# Nanobody Changes Against Acylphosphatase from *Paramecium*

The target is acylphosphatase from *Paramecium*.

Target sequence: MIKKYFSFDFQVIGKVQGVFFRKFTKEQGTNLGLVGWVENQKDGSVKGVAQGDQKKCEEMIHWLSNVGSPKSKIEKMIKTNEREIDKLQYKDFSVRDDKKQK

Starting nanobody sequence: QVQLVESGGGLVQAGGSLRLSCAASGRISSNYAMGWFRQAPGKERESVAAITLRFGTTHYADSVKGRFTISRDNSKNTVYLQMNSLKPEDTAVYYCAAGRHLGFGRAEYADYWGQGTQVTVSS

This is the structural model for those sequences.
Amino acid sequence: MIKKYFSFDFQVIGKVQGVFFRKFTKEQGTNLGLVGWVENQKDGSVKGVAQGDQKKCEEMIHWLSNVGSPKSKIEKMIKTNEREIDKLQYKDFSVRDDKKQK
Amino acid sequence: QVQLVESGGGLVQAGGSLRLSCAASGRISSNYAMGWFRQAPGKERESVAAITLRFGTTHYADSVKGRFTISRDNSKNTVYLQMNSLKPEDTAVYYCAAGRHLGFGRAEYADYWGQGTQVTVSS
């Protein structure tokens, strides 16, 4: 049997910075057995990638759309780049800082 | 306004079983988790088990894994804690709790608490 994983990209729009959203996203992703990353964006949104079991990805999608961190207010969650993958591309679920380019 | 009502506590001999129930009276969002905490005399309240209402994802404290099972009844906003192979150290007041972020097993994220039900396990 070949185990298949799912991957999706996300962008969460609303009051999602300065409310521990990345911390809770990492904790939620980790608790679901997912891997990936989450990062603040300069436009005020939060973006990332989540990968793992399909049913756990569905639960993560719902959480990112409807629940979020305790003090967040989610206005919209944009889900993109949904695909089946053969192997996980990350070792854990991590928080990334947005680094300035020069 | 939500009220949580526990039932099923009591006295049982070590090795025995009990089933706790917690029913929510009033509307509770399917985005919530529900769970059980316990507090023995002289100890801090500790997480026991939690379940998310929409997806049924469970979490257990290490001390109860393999002995306790949390489950839910989606249609009734009711959760159950099946406690098997009970030990004297399981003796405590068991509290039902509900909250949007309770799946992390932290009491500070409980939005609602029950009044508690006593479980006593005799040797």

Every structure and every outcome described here was computed by a model; none was measured in an experiment.

## 1. Asparagine 31 to leucine

The starting design served as the first lead. Its Asn31, in CDR1 (residues are counted straight along each chain), hydrogen-bonded to the target's His62 and packed against the target's Val67. The variant put leucine there.

Per the model, binding after this change moved clearly upward relative to the current lead, so the variant became the new lead.

Leu31 itself made no steady contact with the target. Instead, the neighboring Tyr32 gained hydrogen bonds to target Gln28 and Glu59 and packed on Trp63, while Phe104 lost its contacts with Phe24, Glu27 and Gln28. The gain probably came through Tyr32 rather than through any grip by the leucine.

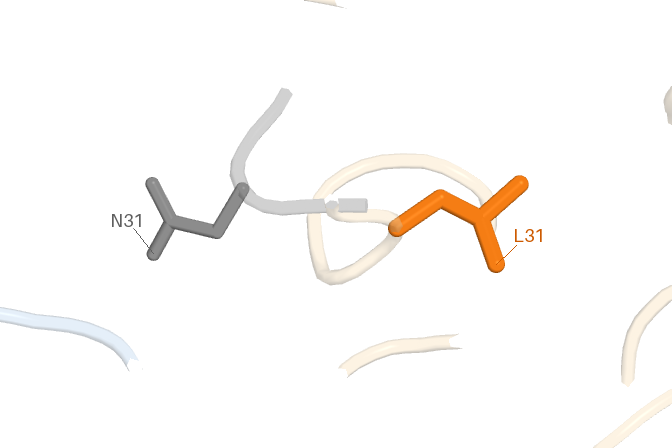
Close-up of asparagine 31 to leucine, with the old side chain in gray and the new one in orange; target residues would be blue, but none lies close enough to be drawn. The close-ups each come from a single predicted structure, whose polar contacts are dashed; the discussion ignores those that don't recur across predictions.

## 2. Threonine 57 to aspartate

Thr57, in CDR2, hydrogen-bonded to the target's Glu59. The variant replaced it with aspartate.

The predicted outcome of threonine 57 to aspartate was a large loss of binding to the target. The current lead stayed in place.

The model settled on no reliable placement for this variant, so there were no new contacts to read. A likely reason is charge: aspartate and Glu59 are both negative and should repel each other.

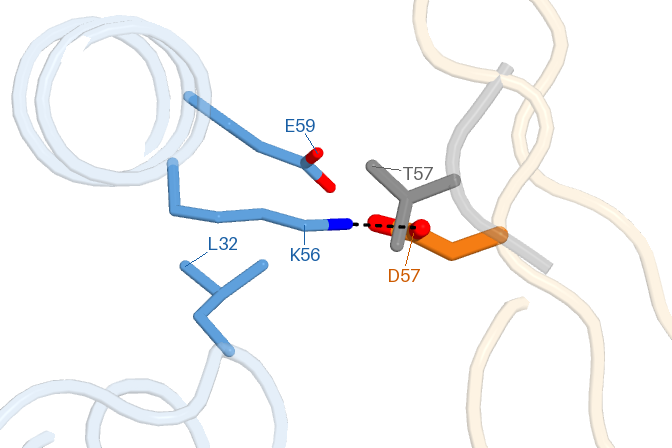
Close-up of threonine 57 to aspartate, with target residues Leu32, Lys56 and Glu59.

## 3. Tyrosine 32 to phenylalanine, threonine 52 to serine

In the lead, Tyr32 hydrogen-bonded to target Gln28 and Glu59 and packed on Trp63 and Val67. Thr52, in CDR2, hydrogen-bonded to Glu59 and packed against it. Both were changed together.

Under this pair, predicted affinity for the target went down, and the current lead was kept.

Phe32 packed on His62, Asn66 and Val67 but made no hydrogen bonds, and Ser52 had only a marginal contact with Glu59. The binder also shifted: His101 gave up its place at Gly68, Ser69 and Pro70 for Gln28 and Trp63. Losing the tyrosine's hydroxyl may have contributed, though the pair can't be separated.

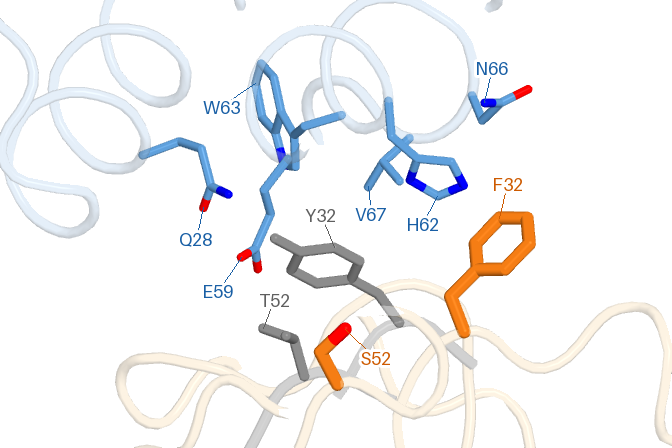
Close-up of tyrosine 32 to phenylalanine and threonine 52 to serine, with target residues including Gln28, Glu59, His62 and Trp63.

## 4. Tyrosine 32 to valine, threonine 52 to aspartate, phenylalanine 104 to leucine

Tyr32 and Thr52 held the contacts just described, both reaching Glu59. Phe104, in CDR3, packed on the target's own Asn31. This variant changed all three.

A note on this triple change: the model expected it to weaken affinity for the target by a wide margin. The lead did not change.

No trustworthy pose emerged. Aspartate 52 would bring a negative charge toward negative Glu59, a plausible source of trouble, but the three changes can't be told apart.

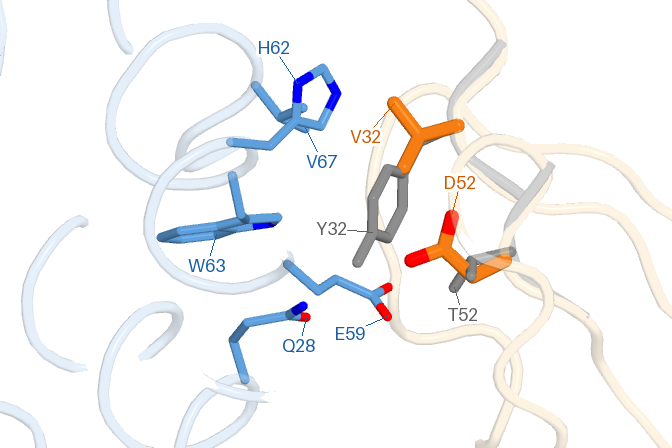
Close-up of tyrosine 32 to valine and threonine 52 to aspartate, laid onto the earlier design's pose, with target residues including Gln28, Glu59 and Trp63.

## 5. Phenylalanine 55 to tyrosine, tyrosine 109 to arginine

Phe55, in CDR2, packed on target Glu58, Glu59 and His62. Tyr109, in CDR3, packed on Phe24 and Glu27 and hydrogen-bonded to Glu27. The variant changed both.

Per the model, binding after this pair, relative to the current lead, moved neither up nor down to any real degree. The variant was not carried forward.

Tyr55 kept all three of the phenylalanine's contacts. Arg109 still packed on Phe24 and formed a salt bridge with Glu27. The likely reason for the level result is that each newcomer could stand in for the residue it replaced.

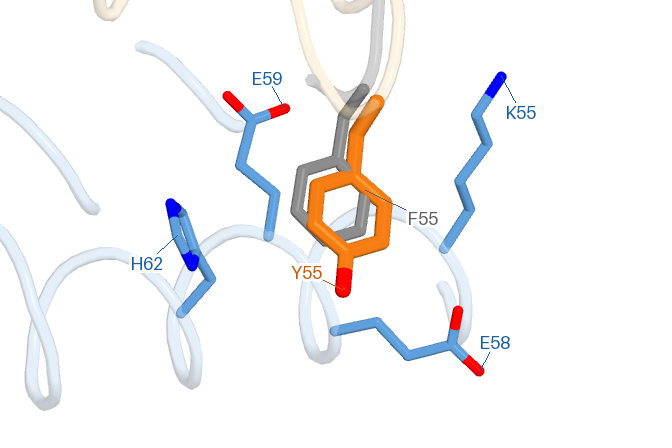
Close-up of phenylalanine 55 to tyrosine, with target residues Lys55, Glu58, Glu59 and His62.

## 6. Tyrosine 32 to asparagine

Here Tyr32, with its hydrogen bonds to Gln28 and Glu59 and its packing on Trp63 and Val67, was replaced alone.

The predicted outcome of tyrosine 32 to asparagine was a large loss of binding to the target, and the lead stood.

The model could not place the variant with confidence. Asparagine is polar but small and has no aromatic ring, so it probably could not replace the packing on Trp63 and Val67.

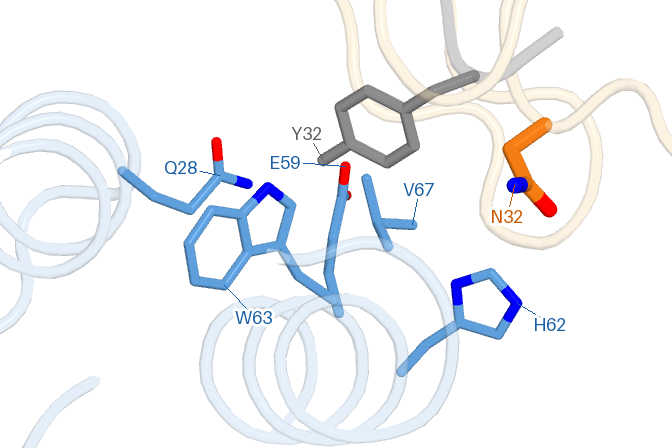
Close-up of tyrosine 32 to asparagine, with target residues Gln28, Glu59, His62, Trp63 and Val67.

## 7. Arginine 100 to asparagine, arginine 106 to glutamate, tyrosine 109 to leucine

All three sit in CDR3. Arg100 made only slight contact with the target's Val67. Arg106 packed on Glu27 and formed a salt bridge with it, and Tyr109 touched Phe24 and Glu27.

Under this triple change, predicted affinity for the target went down sharply. The lead was retained.

No dependable pose was found. Glutamate 106 would swap an attraction to Glu27 for a repulsion, which may explain much of the fall, but no variant isolated it.

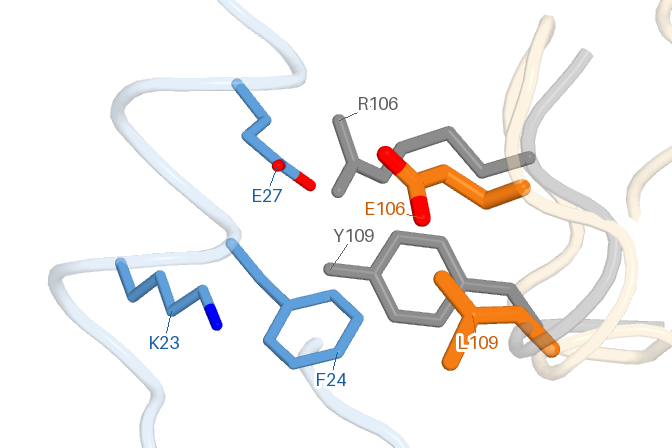
Close-up of tyrosine 109 to leucine and arginine 106 to glutamate, laid onto the earlier design's pose, with target residues Lys23, Phe24 and Glu27.

## 8. Phenylalanine 55 to lysine

Phe55, packed on Glu58, Glu59 and His62, was changed by itself to lysine.

A note on phenylalanine 55 to lysine: the model had it greatly weakening affinity for the target. The lead was unchanged.

On charge alone, a lysine beside two glutamates might look attractive. The model gave no confident placement, so the contacts don't explain the result; the loss of the aromatic ring is one possible cause.

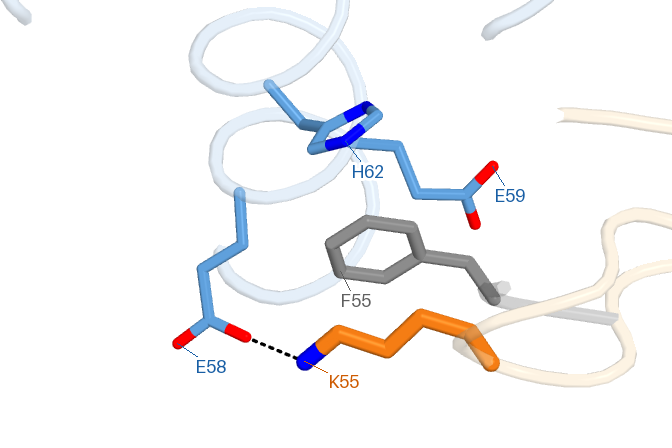
Close-up of phenylalanine 55 to lysine, with target residues Glu58, Glu59 and His62.

## 9. Tyrosine 32 to glutamate

Tyr32 was again changed alone, this time to a negatively charged residue. It had been bonded to Gln28 and Glu59 and packed on Trp63 and Val67.

Per the model, binding after this change moved far downward relative to the current lead, which was kept.

Glu32 kept just one hydrogen bond, to His62. The binder shifted, Thr52 lost its contacts with Glu59, and His101 lost its bond to the backbone of Gly68. Repulsion between Glu32 and target Glu59 is a likely contributor.

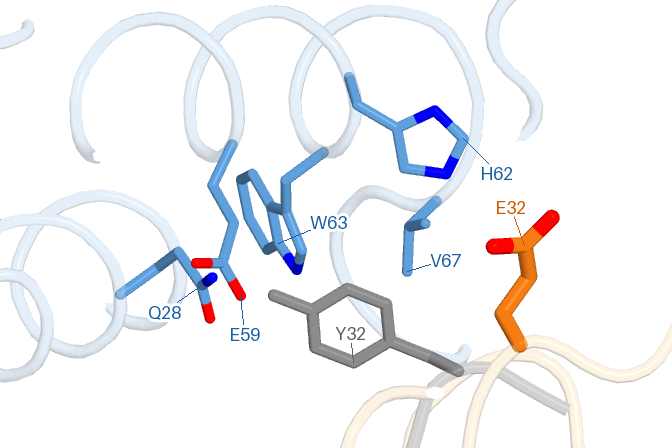
Close-up of tyrosine 32 to glutamate, with target residues Gln28, Glu59, His62, Trp63 and Val67.

## 10. Threonine 52 to leucine, phenylalanine 55 to histidine

Thr52 hydrogen-bonded to Glu59 and packed on it; Phe55 packed on Glu58, Glu59 and His62. The variant altered both CDR2 residues.

The predicted outcome of this pair was a large loss of binding to the target. The lead remained.

The model offered no reliable pose. Leucine's side chain cannot hydrogen-bond to Glu59, which may have hurt, but the share owed to histidine 55 is unknown.

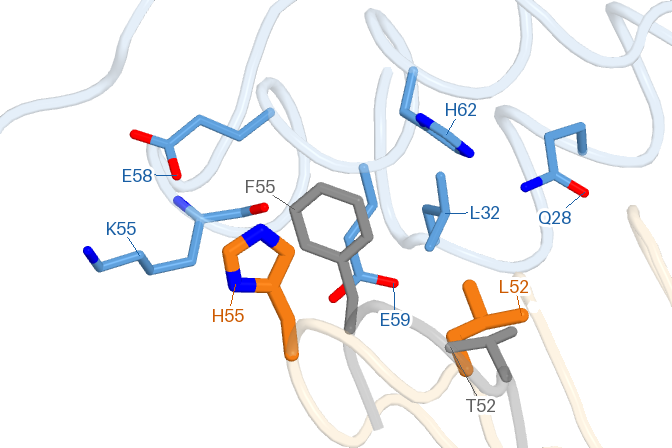
Close-up of phenylalanine 55 to histidine and threonine 52 to leucine, with target residues including Glu58, Glu59 and His62.

## 11. Histidine 101 to tryptophan

His101, in CDR3, hydrogen-bonded to the backbone of the target's Gly68 and packed on Val67, Ser69 and Pro70. Tryptophan took its place.

Under histidine 101 to tryptophan, predicted affinity for the target went down, and the lead was kept.

Trp101 packed on Trp63 and Val67 but lost the bond to Gly68 and the contacts with Ser69 and Pro70. The larger ring system probably could not fit where histidine had been.

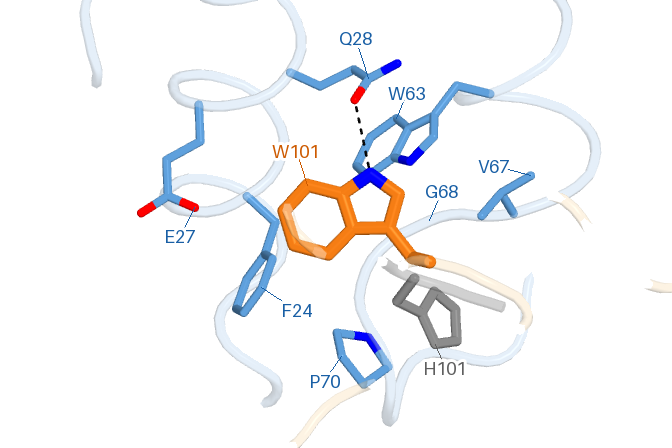
Close-up of histidine 101 to tryptophan, with target residues including Trp63, Val67, Gly68 and Pro70.

## 12. Glycine 103 to isoleucine, phenylalanine 104 to tyrosine

Gly103, in CDR3, made no steady contact with the target, and Phe104 packed on target Asn31. Both were changed.

A note on this pair: the model had it clearly improving affinity for the target. The variant became the new lead.

Ile103 now packed on Glu27, while Tyr104 made only light contact with target Asn31. The binder's His59 gained packing and a hydrogen bond to the backbone there. Isoleucine probably helped by supplying a side chain where glycine had none, though the pair was not separated.

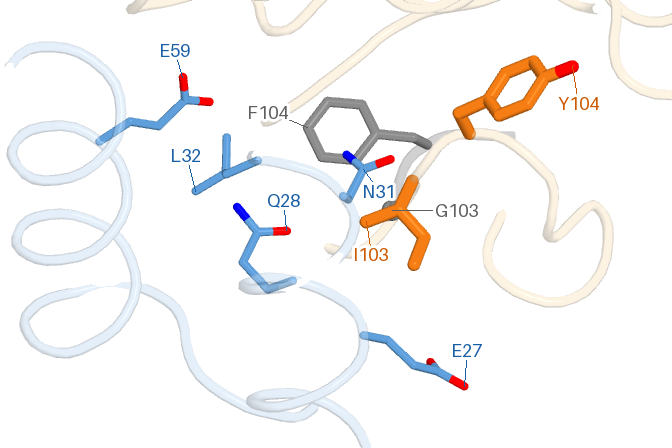
Close-up of glycine 103 to isoleucine and phenylalanine 104 to tyrosine, with target residues including Glu27, Gln28 and Asn31.

## 13. Histidine 59 to leucine, arginine 106 to tryptophan, tyrosine 109 to leucine

In the new lead, His59, in CDR2, hydrogen-bonded to and packed on target Asn31. Arg106 had a salt bridge with Glu27 but sat near the like-charged Lys23. Tyr109 packed on Phe24 and Glu27 and hydrogen-bonded to Glu27.

Per the model, binding after this triple change moved far upward relative to the current lead, and the variant took over as lead.

Trp106 packed on Lys23, Phe24 and Glu27 and hydrogen-bonded to Glu27. Leu109 packed on Phe24 and Pro70, and Leu59 still packed on Asn31. Removing the positive charge near Lys23 and adding a broad aromatic surface may explain the gain, but credit belongs to the group.

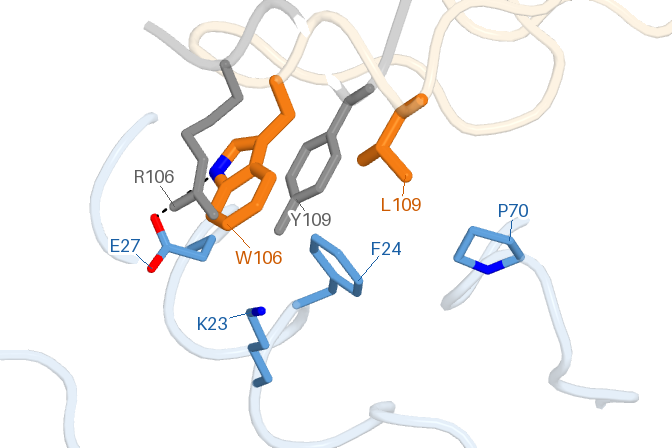
Close-up of arginine 106 to tryptophan and tyrosine 109 to leucine, with target residues Lys23, Phe24, Glu27 and Pro70.

## 14. Tyrosine 32 to valine, leucine 59 to phenylalanine, histidine 101 to tyrosine

Tyr32 now also packed on Glu59 and His62, besides its earlier contacts. Leu59 packed on target Asn31. His101 hydrogen-bonded to the backbone of Val67 and Gly68 and packed on Ser69 and Pro70. All three were changed.

The predicted outcome of this triple change was a large loss of binding to the target. The lead held.

The variant had no confident pose to inspect. Valine lacks both the ring and the hydroxyl of Tyr32, a likely part of the loss, though the other two changes may share in it.

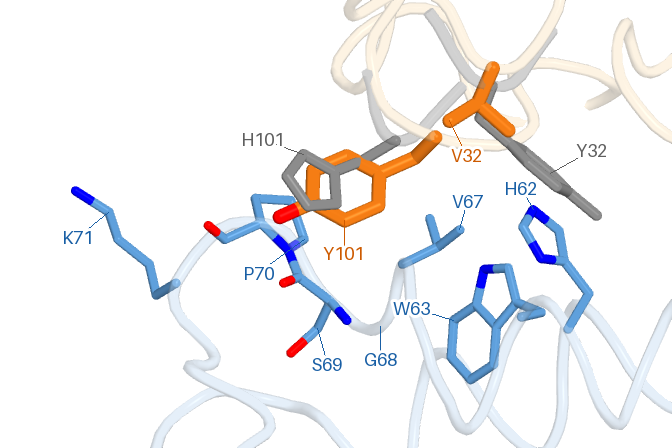
Close-up of histidine 101 to tyrosine and tyrosine 32 to valine, laid onto the earlier design's pose, with target residues including His62, Trp63, Gly68 and Pro70.

## 15. Tyrosine 32 to phenylalanine, phenylalanine 55 to tyrosine, tyrosine 104 to phenylalanine

Tyr32 held its full set of contacts, and Phe55 packed on Glu59 and His62. Tyr104 packed on target Asn31 and hydrogen-bonded to it through its own backbone. The variant changed all three.

Under this triple change, predicted affinity for the target dropped steeply, and the lead was kept.

Phe32 packed only on Trp63 and Val67, and Phe104 lost steady contact with the target. Tyr55 packed on Glu58, Glu59 and His62, but Ile103 lost Glu27 and Gln28. The missing hydroxyl at position 32, and with it the bonds to Gln28 and Glu59, is a likely factor.

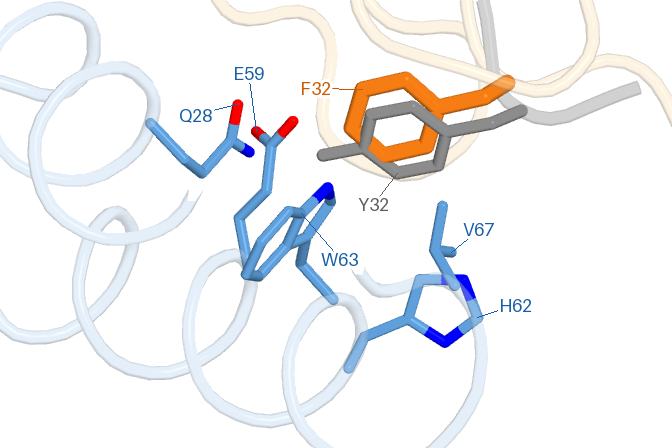
Close-up of tyrosine 32 to phenylalanine, with target residues Gln28, Glu59, His62, Trp63 and Val67.

## 16. Tyrosine 32 to phenylalanine, tyrosine 104 to tryptophan

Tyr32 and Tyr104 began with the same contacts as in the previous variant. This time Tyr104 became tryptophan.

A note on this pair: the model expected it to weaken affinity for the target greatly. The lead did not change.

No pose was reliable enough to show why. Loss of the Tyr32 hydroxyl is again a reasonable suspect, but tryptophan 104 can't be cleared.

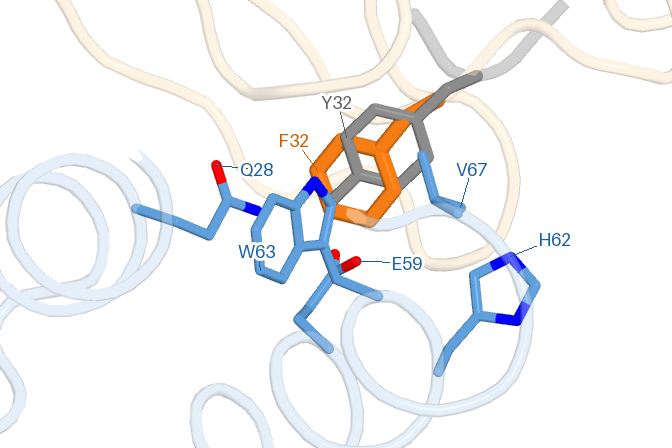
Close-up of tyrosine 32 to phenylalanine, with target residues Gln28, Glu59, His62, Trp63 and Val67.

## The overall best design

The lead from variant 13 finished as the best design, with predicted binding far stronger than the start. It carries leucine 31, leucine 59, isoleucine 103, tyrosine 104, tryptophan 106 and leucine 109.

Final nanobody sequence: QVQLVESGGGLVQAGGSLRLSCAASGRISSLYAMGWFRQAPGKERESVAAITLRFGTTLYADSVKGRFTISRDNSKNTVYLQMNSLKPEDTAVYYCAAGRHLIYGWAELADYWGQGTQVTVSS

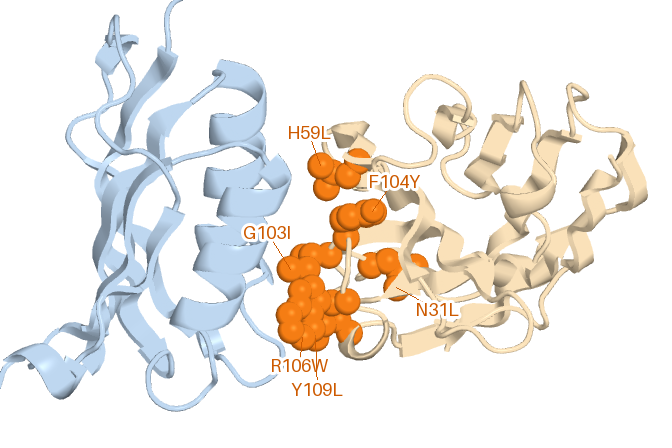
The whole final complex, with the target in pale blue, the binder in pale orange, and the side chains that differ from the start as orange spheres.

## What this target wants from a binder

The predictions favor tyrosine at position 32, where one side chain both hydrogen-bonds to Gln28 and Glu59 and packs on Trp63. Asparagine and glutamate each failed there alone in the model; phenylalanine and valine did so only in company.

Near Glu59, the predictions favor a small hydroxyl side chain at 57, where aspartate was costly alone. Threonine 52 also looks worth keeping, though its replacements were never tested singly. Position 55 favors an aromatic ring: tyrosine was tolerated in one pair, lysine alone was not, and histidine remains uncertain.

Histidine suits position 101, beside Gly68 and Pro70; tryptophan alone was worse. Around Lys23, Phe24 and Glu27, the predictions favor isoleucine 103, tryptophan 106 and leucine 109 as parts of successful groups. Leucine 109 also appeared in a losing group, so its value may depend on its neighbors. Leucine at 59, packed on target Asn31, carries the same shared credit, while leucine at 31 helped alone without touching the target.

The clearest thing to avoid is a negative charge facing Glu59, with the same caution likely near Glu27. A positive charge is no sure remedy, as lysine 55 showed.